# A nanobody against a DUF4625 protein, residue by residue

Picture an arginine on a beta strand, with a long hydrocarbon stem and a flat, charged tip. It shares our binding site with other charged side chains and with a loop of mixed hydrophobic and polar residues. The target is a DUF4625 domain-containing protein from Bacteroidales, and the binder is a nanobody.

Here is the target: MLSIASAFSCSSDDDTPKDEDKEKPEIVDGKVPNPIDCQQYRRGETIPFRYTFTDNVELGSFNIEIHNNFDHHTHSTEAGDCELDPIKDPVTPWIYNKDFEIPASSKRFEAKQDFKIPENIDCGDYHFMIRVTDAAGWQQIKSVSIKIIDE

And here is the starting nanobody: QVQLVESGGGLVQAGGSLRLSCAASGRISRNAVFAWFRRAPGKEREFVAAIINYIGSTYYTDSVKGRFTISRDHAKNTVSLQMNSLRPEDTAVYYCAADQRTSGFPDEFDSWGQGTRVTVSA

Modelled complex:
């Protein structure tokens, strides 16, 4: 490997390490967040979402994505162990994915949003995925396990 | 409505322990949150600890982690706060609170007790 080719790798890492330590947004508890792992809801109920986001520079947006976990898959940010229903195939699963704006120039934002659970979806285990993105495009993710029960 | 009554406050030496109790009555949601808050003289009310009724998950403010333990007794319908290694800065009126986590925004607790005073002497 030539020194000139190494000059490309010698453009090297000086800018990267410090920026990585300070650029991701955070999902903080602030107060008791909602939803949290292993919470149970019924069809037609509302999930009163509350999480606080912070960033050292500027927040951008957040996203909520909900999908079934009837196959018991795992996300890298998943926290406690929940008692799961037996594995099954989905028939009419709840599918949700929406982006939300955060006011410009925000370093701290308390997100509050009602999520109405549809009446006509499969009961069972779901992942409630929370993604926050800062103005520079760095992202933090949290996976929350919830269960939709019959009664 | 949930009704909440605290007890167990008092005067204690620094380094000592005290157990607060909160008797709850009325209908309690599966997802309800029970919490302890405190208000020191001249300060705003601050969060101390919380427990989720059904799943039993707990949350603590940083200054009390490792020293305070919140617990729920379903049979007695009580919520307790065990406070160990008490410090003068823990002096406050302690309030029990409940949030049913039904419709609406859960960032405000909808039921509060009257408060119980804790004084920690040097």
């Amino acid at each position: 490997m030539l020194s000139i080719a190494s000059a490309f790798s010698c453009s090297s890492d000086d800018d990267t390490p410090k920026d990585e330590d300070k650029e991701k947004p955070e999902i903080v508890d602030g107060k008791v967040p909602n939803p949290i792992d292993c919470q149970q809801y019924r069809r037609g109920e509302t999930i009163p979402f509350r999480y606080t986001f912070t960033d050292n520079v500027e927040l951008g947006s957040f996203n909520i994505e909900i999908h079934n976990n009837f196959d018991h898959h795992t996300h890298s940010t998943e926290a406690g162990d929940c008692e799961l229903d037996p594995i099954k195939d989905p028939v009419t699963p709840w599918i949700y994915n929406k982006d939300f704006e955060i006011p410009a120039s925000s370093k701290r934002f308390e997100a509050k949003q009602d999520f109405k659970i549809p009446e006509n979806i499969d009961c069972g285990d779901y992942h409630f995925m929370i993604r926050v993105t800062d103005a520079a495009g760095w992202q933090q993710i949290k996976s929350v396990s919830i269960k939709i029960i019959d009664e | 409505q949930v009704q909440l009554v605290e007890s167990g406050g008092g005067l204690v030496q620094a380094g000592g322990s005290l157990r607060l109790s909160c008797a709850a009555s009325g209908r309690i949601s599966r997802n309800a949150v029970f919490a302890w808050f405190r208000r020191a003289p001249g300060k705003e009310r601050e969060f101390v600890a919380a427990i989720i009724n059904y799943i039993g998950s707990t949350y603590y403010t940083d200054s009390v982690k490792g020293r305070f333990t919140i617990s729920r007794d379903h049979a007695k319908n009580t919520v307790s706060l065990q406070m160990n290694s008490l410090r003068p800065e823990d002096t406050a009126v302690y309030y029990c609170a409940a949030d049913q986590r039904t419709s609406g925004f859960p960032d405000e607790f909808d039921s509060w007790g009257q408060g119980t005073r804790v004084t920690v002497s040097a």

Every structure and every effect on binding here comes from computation, not experiment. Numbering runs sequentially along each chain, without an antibody scheme. We compare each mutant with the current lead, the best design up to that point.

## CDR3 and CDR2 along the target's loop

We begin in CDR3 with T102->G. According to the structural model, it increases binding. The threonine only grazes target P48, whereas the glycine makes a backbone hydrogen bond to target N34. Other contacts shift, and binder D107 loses its salt bridge to target K112. Plausibly, shedding a branched side chain lets the backbone settle closer. This mutant becomes the current lead.

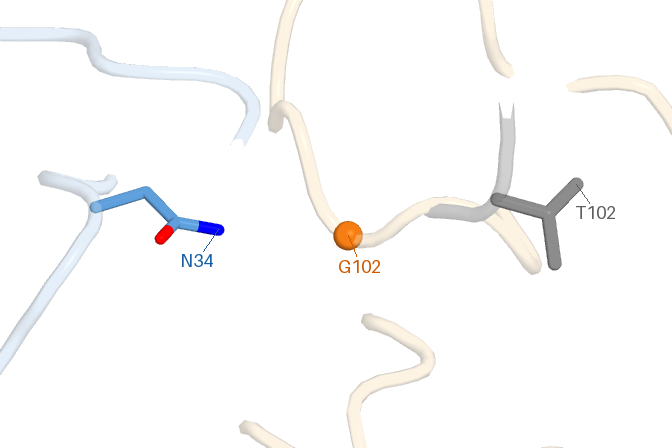
T102->G near target N34, with the old binder laid onto the new pose, the old side chain gray, the new residue orange and the target blue. Only one of the repeated predictions is pictured each time, with dashes for its possible hydrogen bonds; the text goes by what most predictions agree on, which may be fewer bonds.

Next is S57->R, in CDR2. Modelled in complex with the target, this mutant seems no different as a binder. Serine hardly reaches target I36, while arginine rests against it, and binder R30 picks up target Q40. Extra contact need not bring a benefit, and we keep serine.

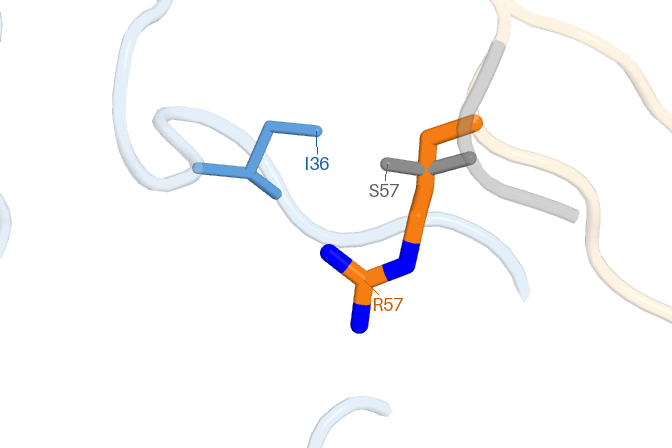
S57->R beside target I36.

The short version for R101->D, in CDR3: binding is predicted to be worse. Arginine forms a salt bridge with target D114, which the short, negative aspartate cannot do, and it merely brushes target N34 and P48. Binder G104 also loses its backbone hydrogen bond to target R50. New salt bridges elsewhere apparently fail to compensate, so arginine stays.

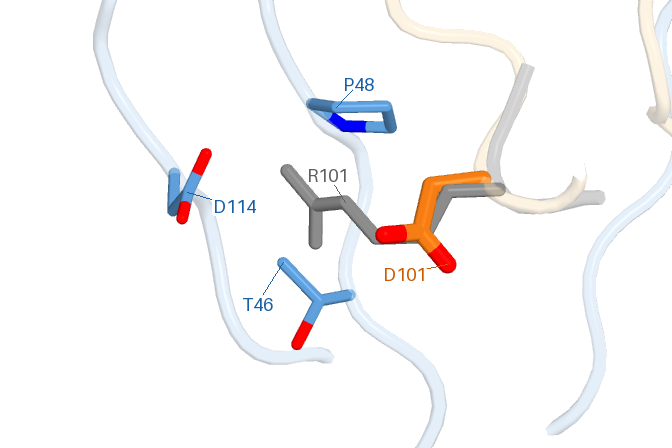
R101->D with target T46, P48 and D114.

Now I52->H/G104->S/F105->N, spanning CDR2 and CDR3, which the prediction marks as probably a worse binder. Histidine retains isoleucine's contacts with target V32 and I36 and adds a hydrogen bond to the backbone of target P33. Serine trades glycine's bond to target R50 for one to V32, and asparagine gives up most of phenylalanine's packing on the strands. We cannot single out one mutation, and none is kept.

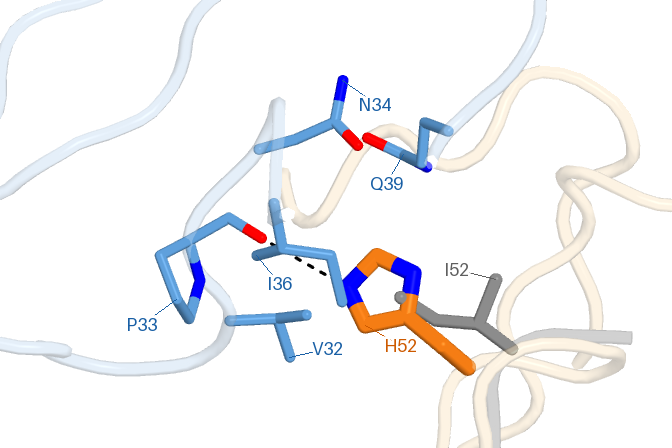
I52->H among target V32, P33, N34, I36 and Q39.

## CDR3 on the charged strands

According to the structural model, F105->W increases binding. Both rings lie against target R50, E110 and K112, so the partners are unchanged. Those charged side chains have hydrocarbon stems, and a reasonable inference is that the broader tryptophan covers them better, perhaps also attracting the positive groups to its ring face. W105 joins G102 in the current lead.

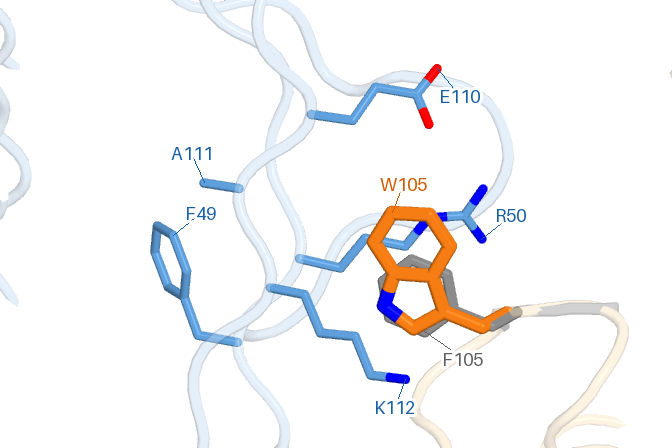
F105->W with target R50, E110 and K112.

## CDR1 and CDR2 around the target's glutamines

Take N31->I, in CDR1. Modelled with the target, it seems a far weaker binder. Asparagine nestles against target Q39 and hydrogen-bonds to both that residue and the backbone of target Q40. Isoleucine's side chain can make neither bond, which may explain the drop, but the mutant cannot be placed reliably enough to read its contacts. We keep asparagine.

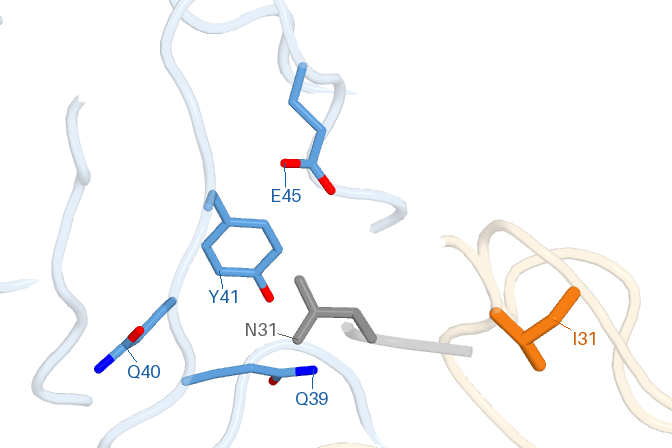
N31->I laid onto the earlier design's pose, with target Q39, Q40, Y41 and E45.

The short version for I52->V/Y54->F/F109->Y: likely no change in predicted binding. In CDR2, valine meets target I36 as isoleucine does, and phenylalanine meets target Q40 as tyrosine does. Position 109, in CDR3, has no lasting contact either way. These conservative swaps preserve the same contacts, and the current lead stands.

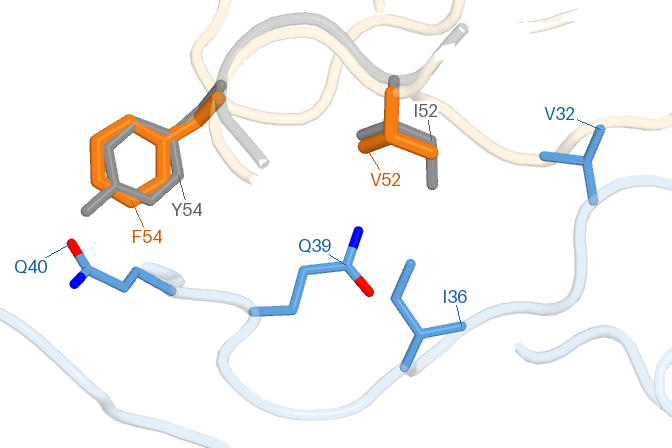
I52->V/Y54->F with target V32, I36, Q39 and Q40.

For Y54->Q/S57->A/F109->Y, the computed verdict is probably a better binder. Glutamine gives up tyrosine's contact with target Q40, alanine skims target I36 just as serine does, and position 109 still has no settled partner. The contacts don't explain this gain, and no single mutation can claim it. All three enter the current lead.

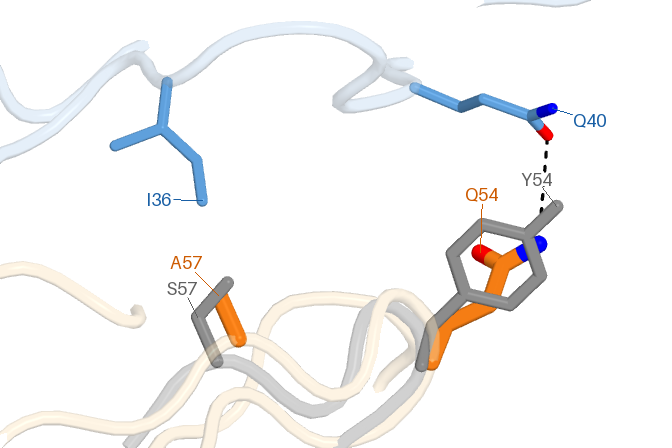
Y54->Q/S57->A with target I36 and Q40.

## Around target R50 and K112

According to the structural model, Q54->P/W105->Q/D107->S greatly decreases binding. In the current lead, Q54 has no stable contact, D107 only grazes target K112, and W105 covers target R50, E110 and K112. The mutant yields no trustworthy pose. Losing the ring could matter, as could proline's constraint on the CDR2 backbone, but we cannot separate them. We set it aside.

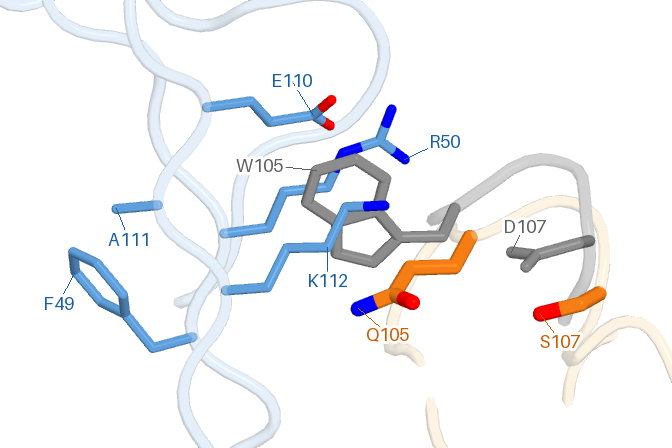
W105->Q/D107->S with target R50, E110 and K112.

The I52->T/Q54->F/W105->E mutant, modelled in the complex, seems a weaker binder. Threonine keeps the contact with target I36, phenylalanine reaches target Q40, and glutamate forms salt bridges with target R50 and K112. Yet the broad ring is gone, as are the hydrogen bonds from binder N31 to target Q40 and from binder G104 to target R50. Charge pairing apparently falls short in this combination, which we leave behind.

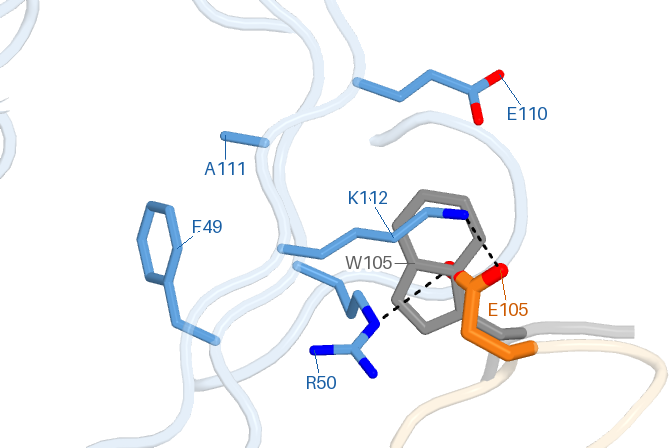
W105->E with target R50, E110 and K112.

The short version for W105->K: much worse binding is expected. Here position 105 changes alone. Of tryptophan's partners, lysine retains only target K112, placing positive beside positive, and binder E108 loses its salt bridge to that same residue. Lost packing and repulsion probably both contribute. Tryptophan stays.

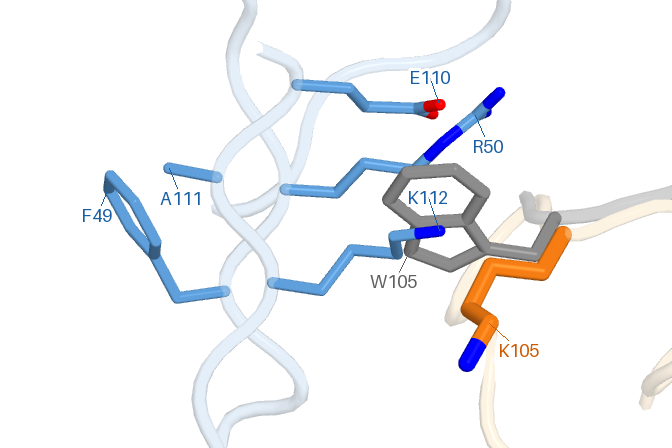
W105->K with target R50, E110 and K112.

Further along CDR3, D107->E goes down as probably neutral in the prediction. Aspartate scarcely reaches target K112, while the longer glutamate forms a salt bridge with it. Perhaps this adds little because binder E108 already pairs with that lysine, and charges must shed water to meet. The current lead is unchanged.

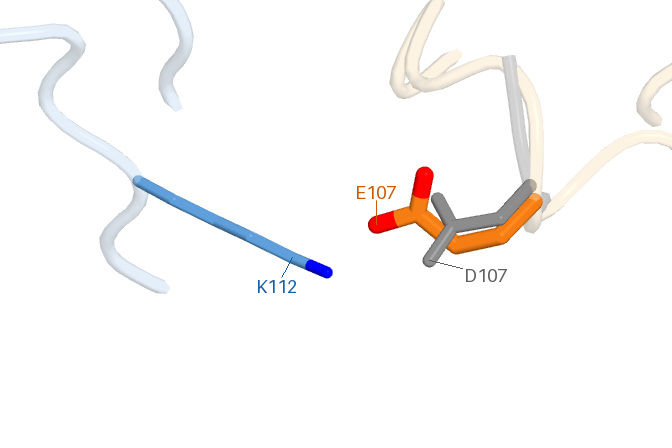
D107->E beside target K112.

## The middle of CDR3, between loop and strand

According to the structural model, S103->D decreases binding. Serine and aspartate both sit against target P48, and binder I52 even gains contact with target V32, so the contacts offer no clear cause. One possibility is the cost of holding a charge against a nonpolar proline ring. We keep serine.

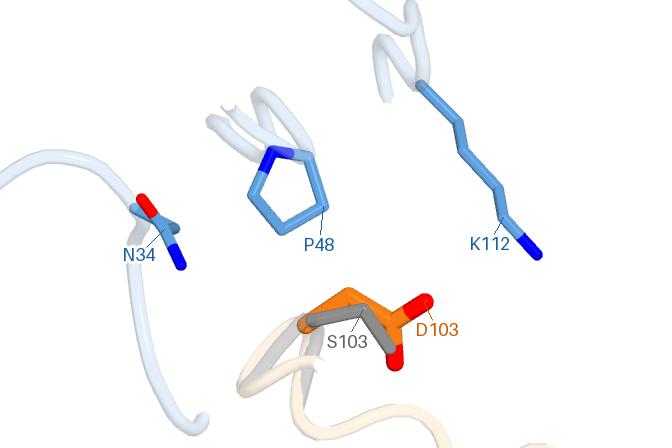
S103->D with target N34, P48 and K112.

Next door is G104->R. Modelled with the target, it seems a much weaker binder. Glycine's backbone hydrogen bond to target R50 disappears. Arginine instead leans on target V32 and N34 and hydrogen-bonds to target Q39 and the P33 backbone, while binder R101 loses its salt bridge to target D114. Making room for the side chain may displace CDR3, and glycine stays.

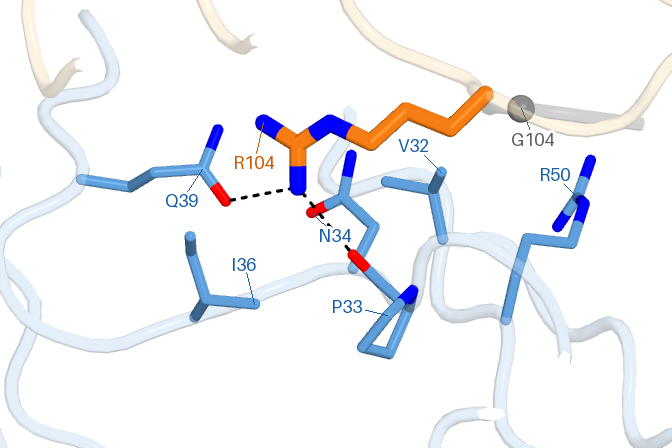
G104->R with target V32, P33, N34, Q39 and R50.

The short version for G104->Q: predicted binding is far worse. Glutamine lies against target V32, and again the bond to target R50 is missing. Since glutamine is uncharged, charge alone cannot explain both results. More likely, this position needs glycine's small size or backbone freedom. The current lead holds.

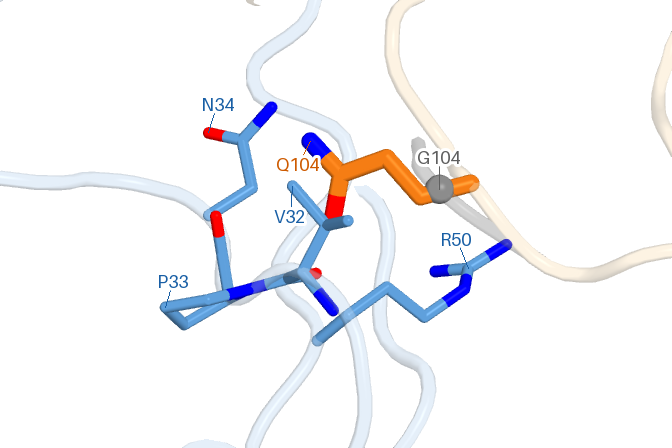
G104->Q with target V32, P33, N34 and R50.

For N31->I/V33->T/G102->R, the computed verdict is probably a far worse binder. In CDR1, isoleucine loses asparagine's hold on target Q39, Q40 and Y41, and threonine loses valine's contact with target V32. In CDR3, arginine just brushes target P48 and lacks glycine's bond to target N34, while binder S103 and G104 lose their contacts too. With both loops disturbed, we cannot apportion the blame, and nothing is carried forward.

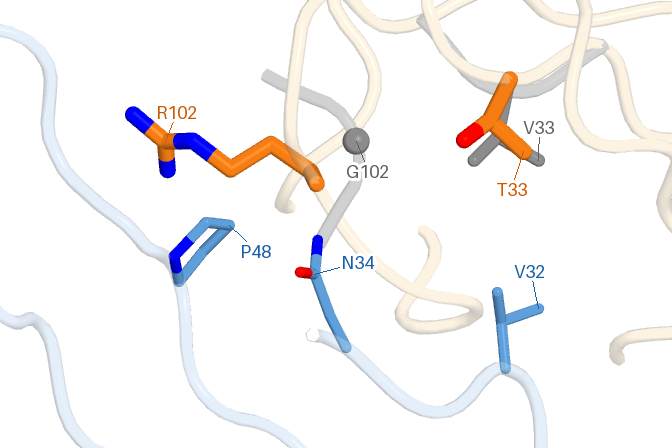
G102->R/V33->T with target V32, N34 and P48.

## The whole interface

The best design overall carries Y54->Q/S57->A/T102->G/F105->W/F109->Y. It is predicted to bind far better than the start, with a confidently modelled interface.

Here is its sequence: QVQLVESGGGLVQAGGSLRLSCAASGRISRNAVFAWFRRAPGKEREFVAAIINQIGATYYTDSVKGRFTISRDHAKNTVSLQMNSLRPEDTAVYYCAADQRGSGWPDEYDSWGQGTRVTVSA

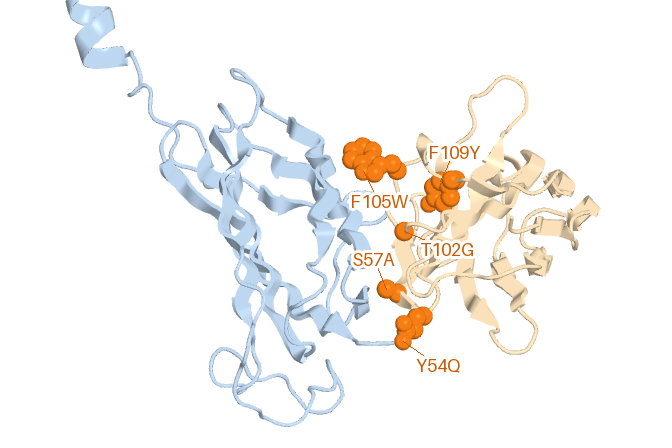
The whole final complex, with the target pale blue, the binder pale orange and the side chains that differ from the start as orange spheres.

So what does this target want? The predictions favor a CDR3 with a compact middle: glycines at 102 and 104, whose backbones bond to target N34 and R50, and a small, neutral serine between them against target P48. On either side they favor a large residue, with arginine at 101 pairing with target D114 and tryptophan at 105 spanning target R50, E110 and K112.

In CDR1, they favor asparagine at 31, hydrogen-bonding to target Q39 and Q40. Binder V33, F47, I52, I55 and Y59 supply hydrophobic packing along the target's loop, though none is tested alone. Binder positions 54, 57, 107 and 109 appear more tolerant.

The predictions argue against bulk at 104, an aspartate at 101 or 103, a hydrophobic replacement at 31, and trading the ring at 105 for a charge, however charged its surroundings look.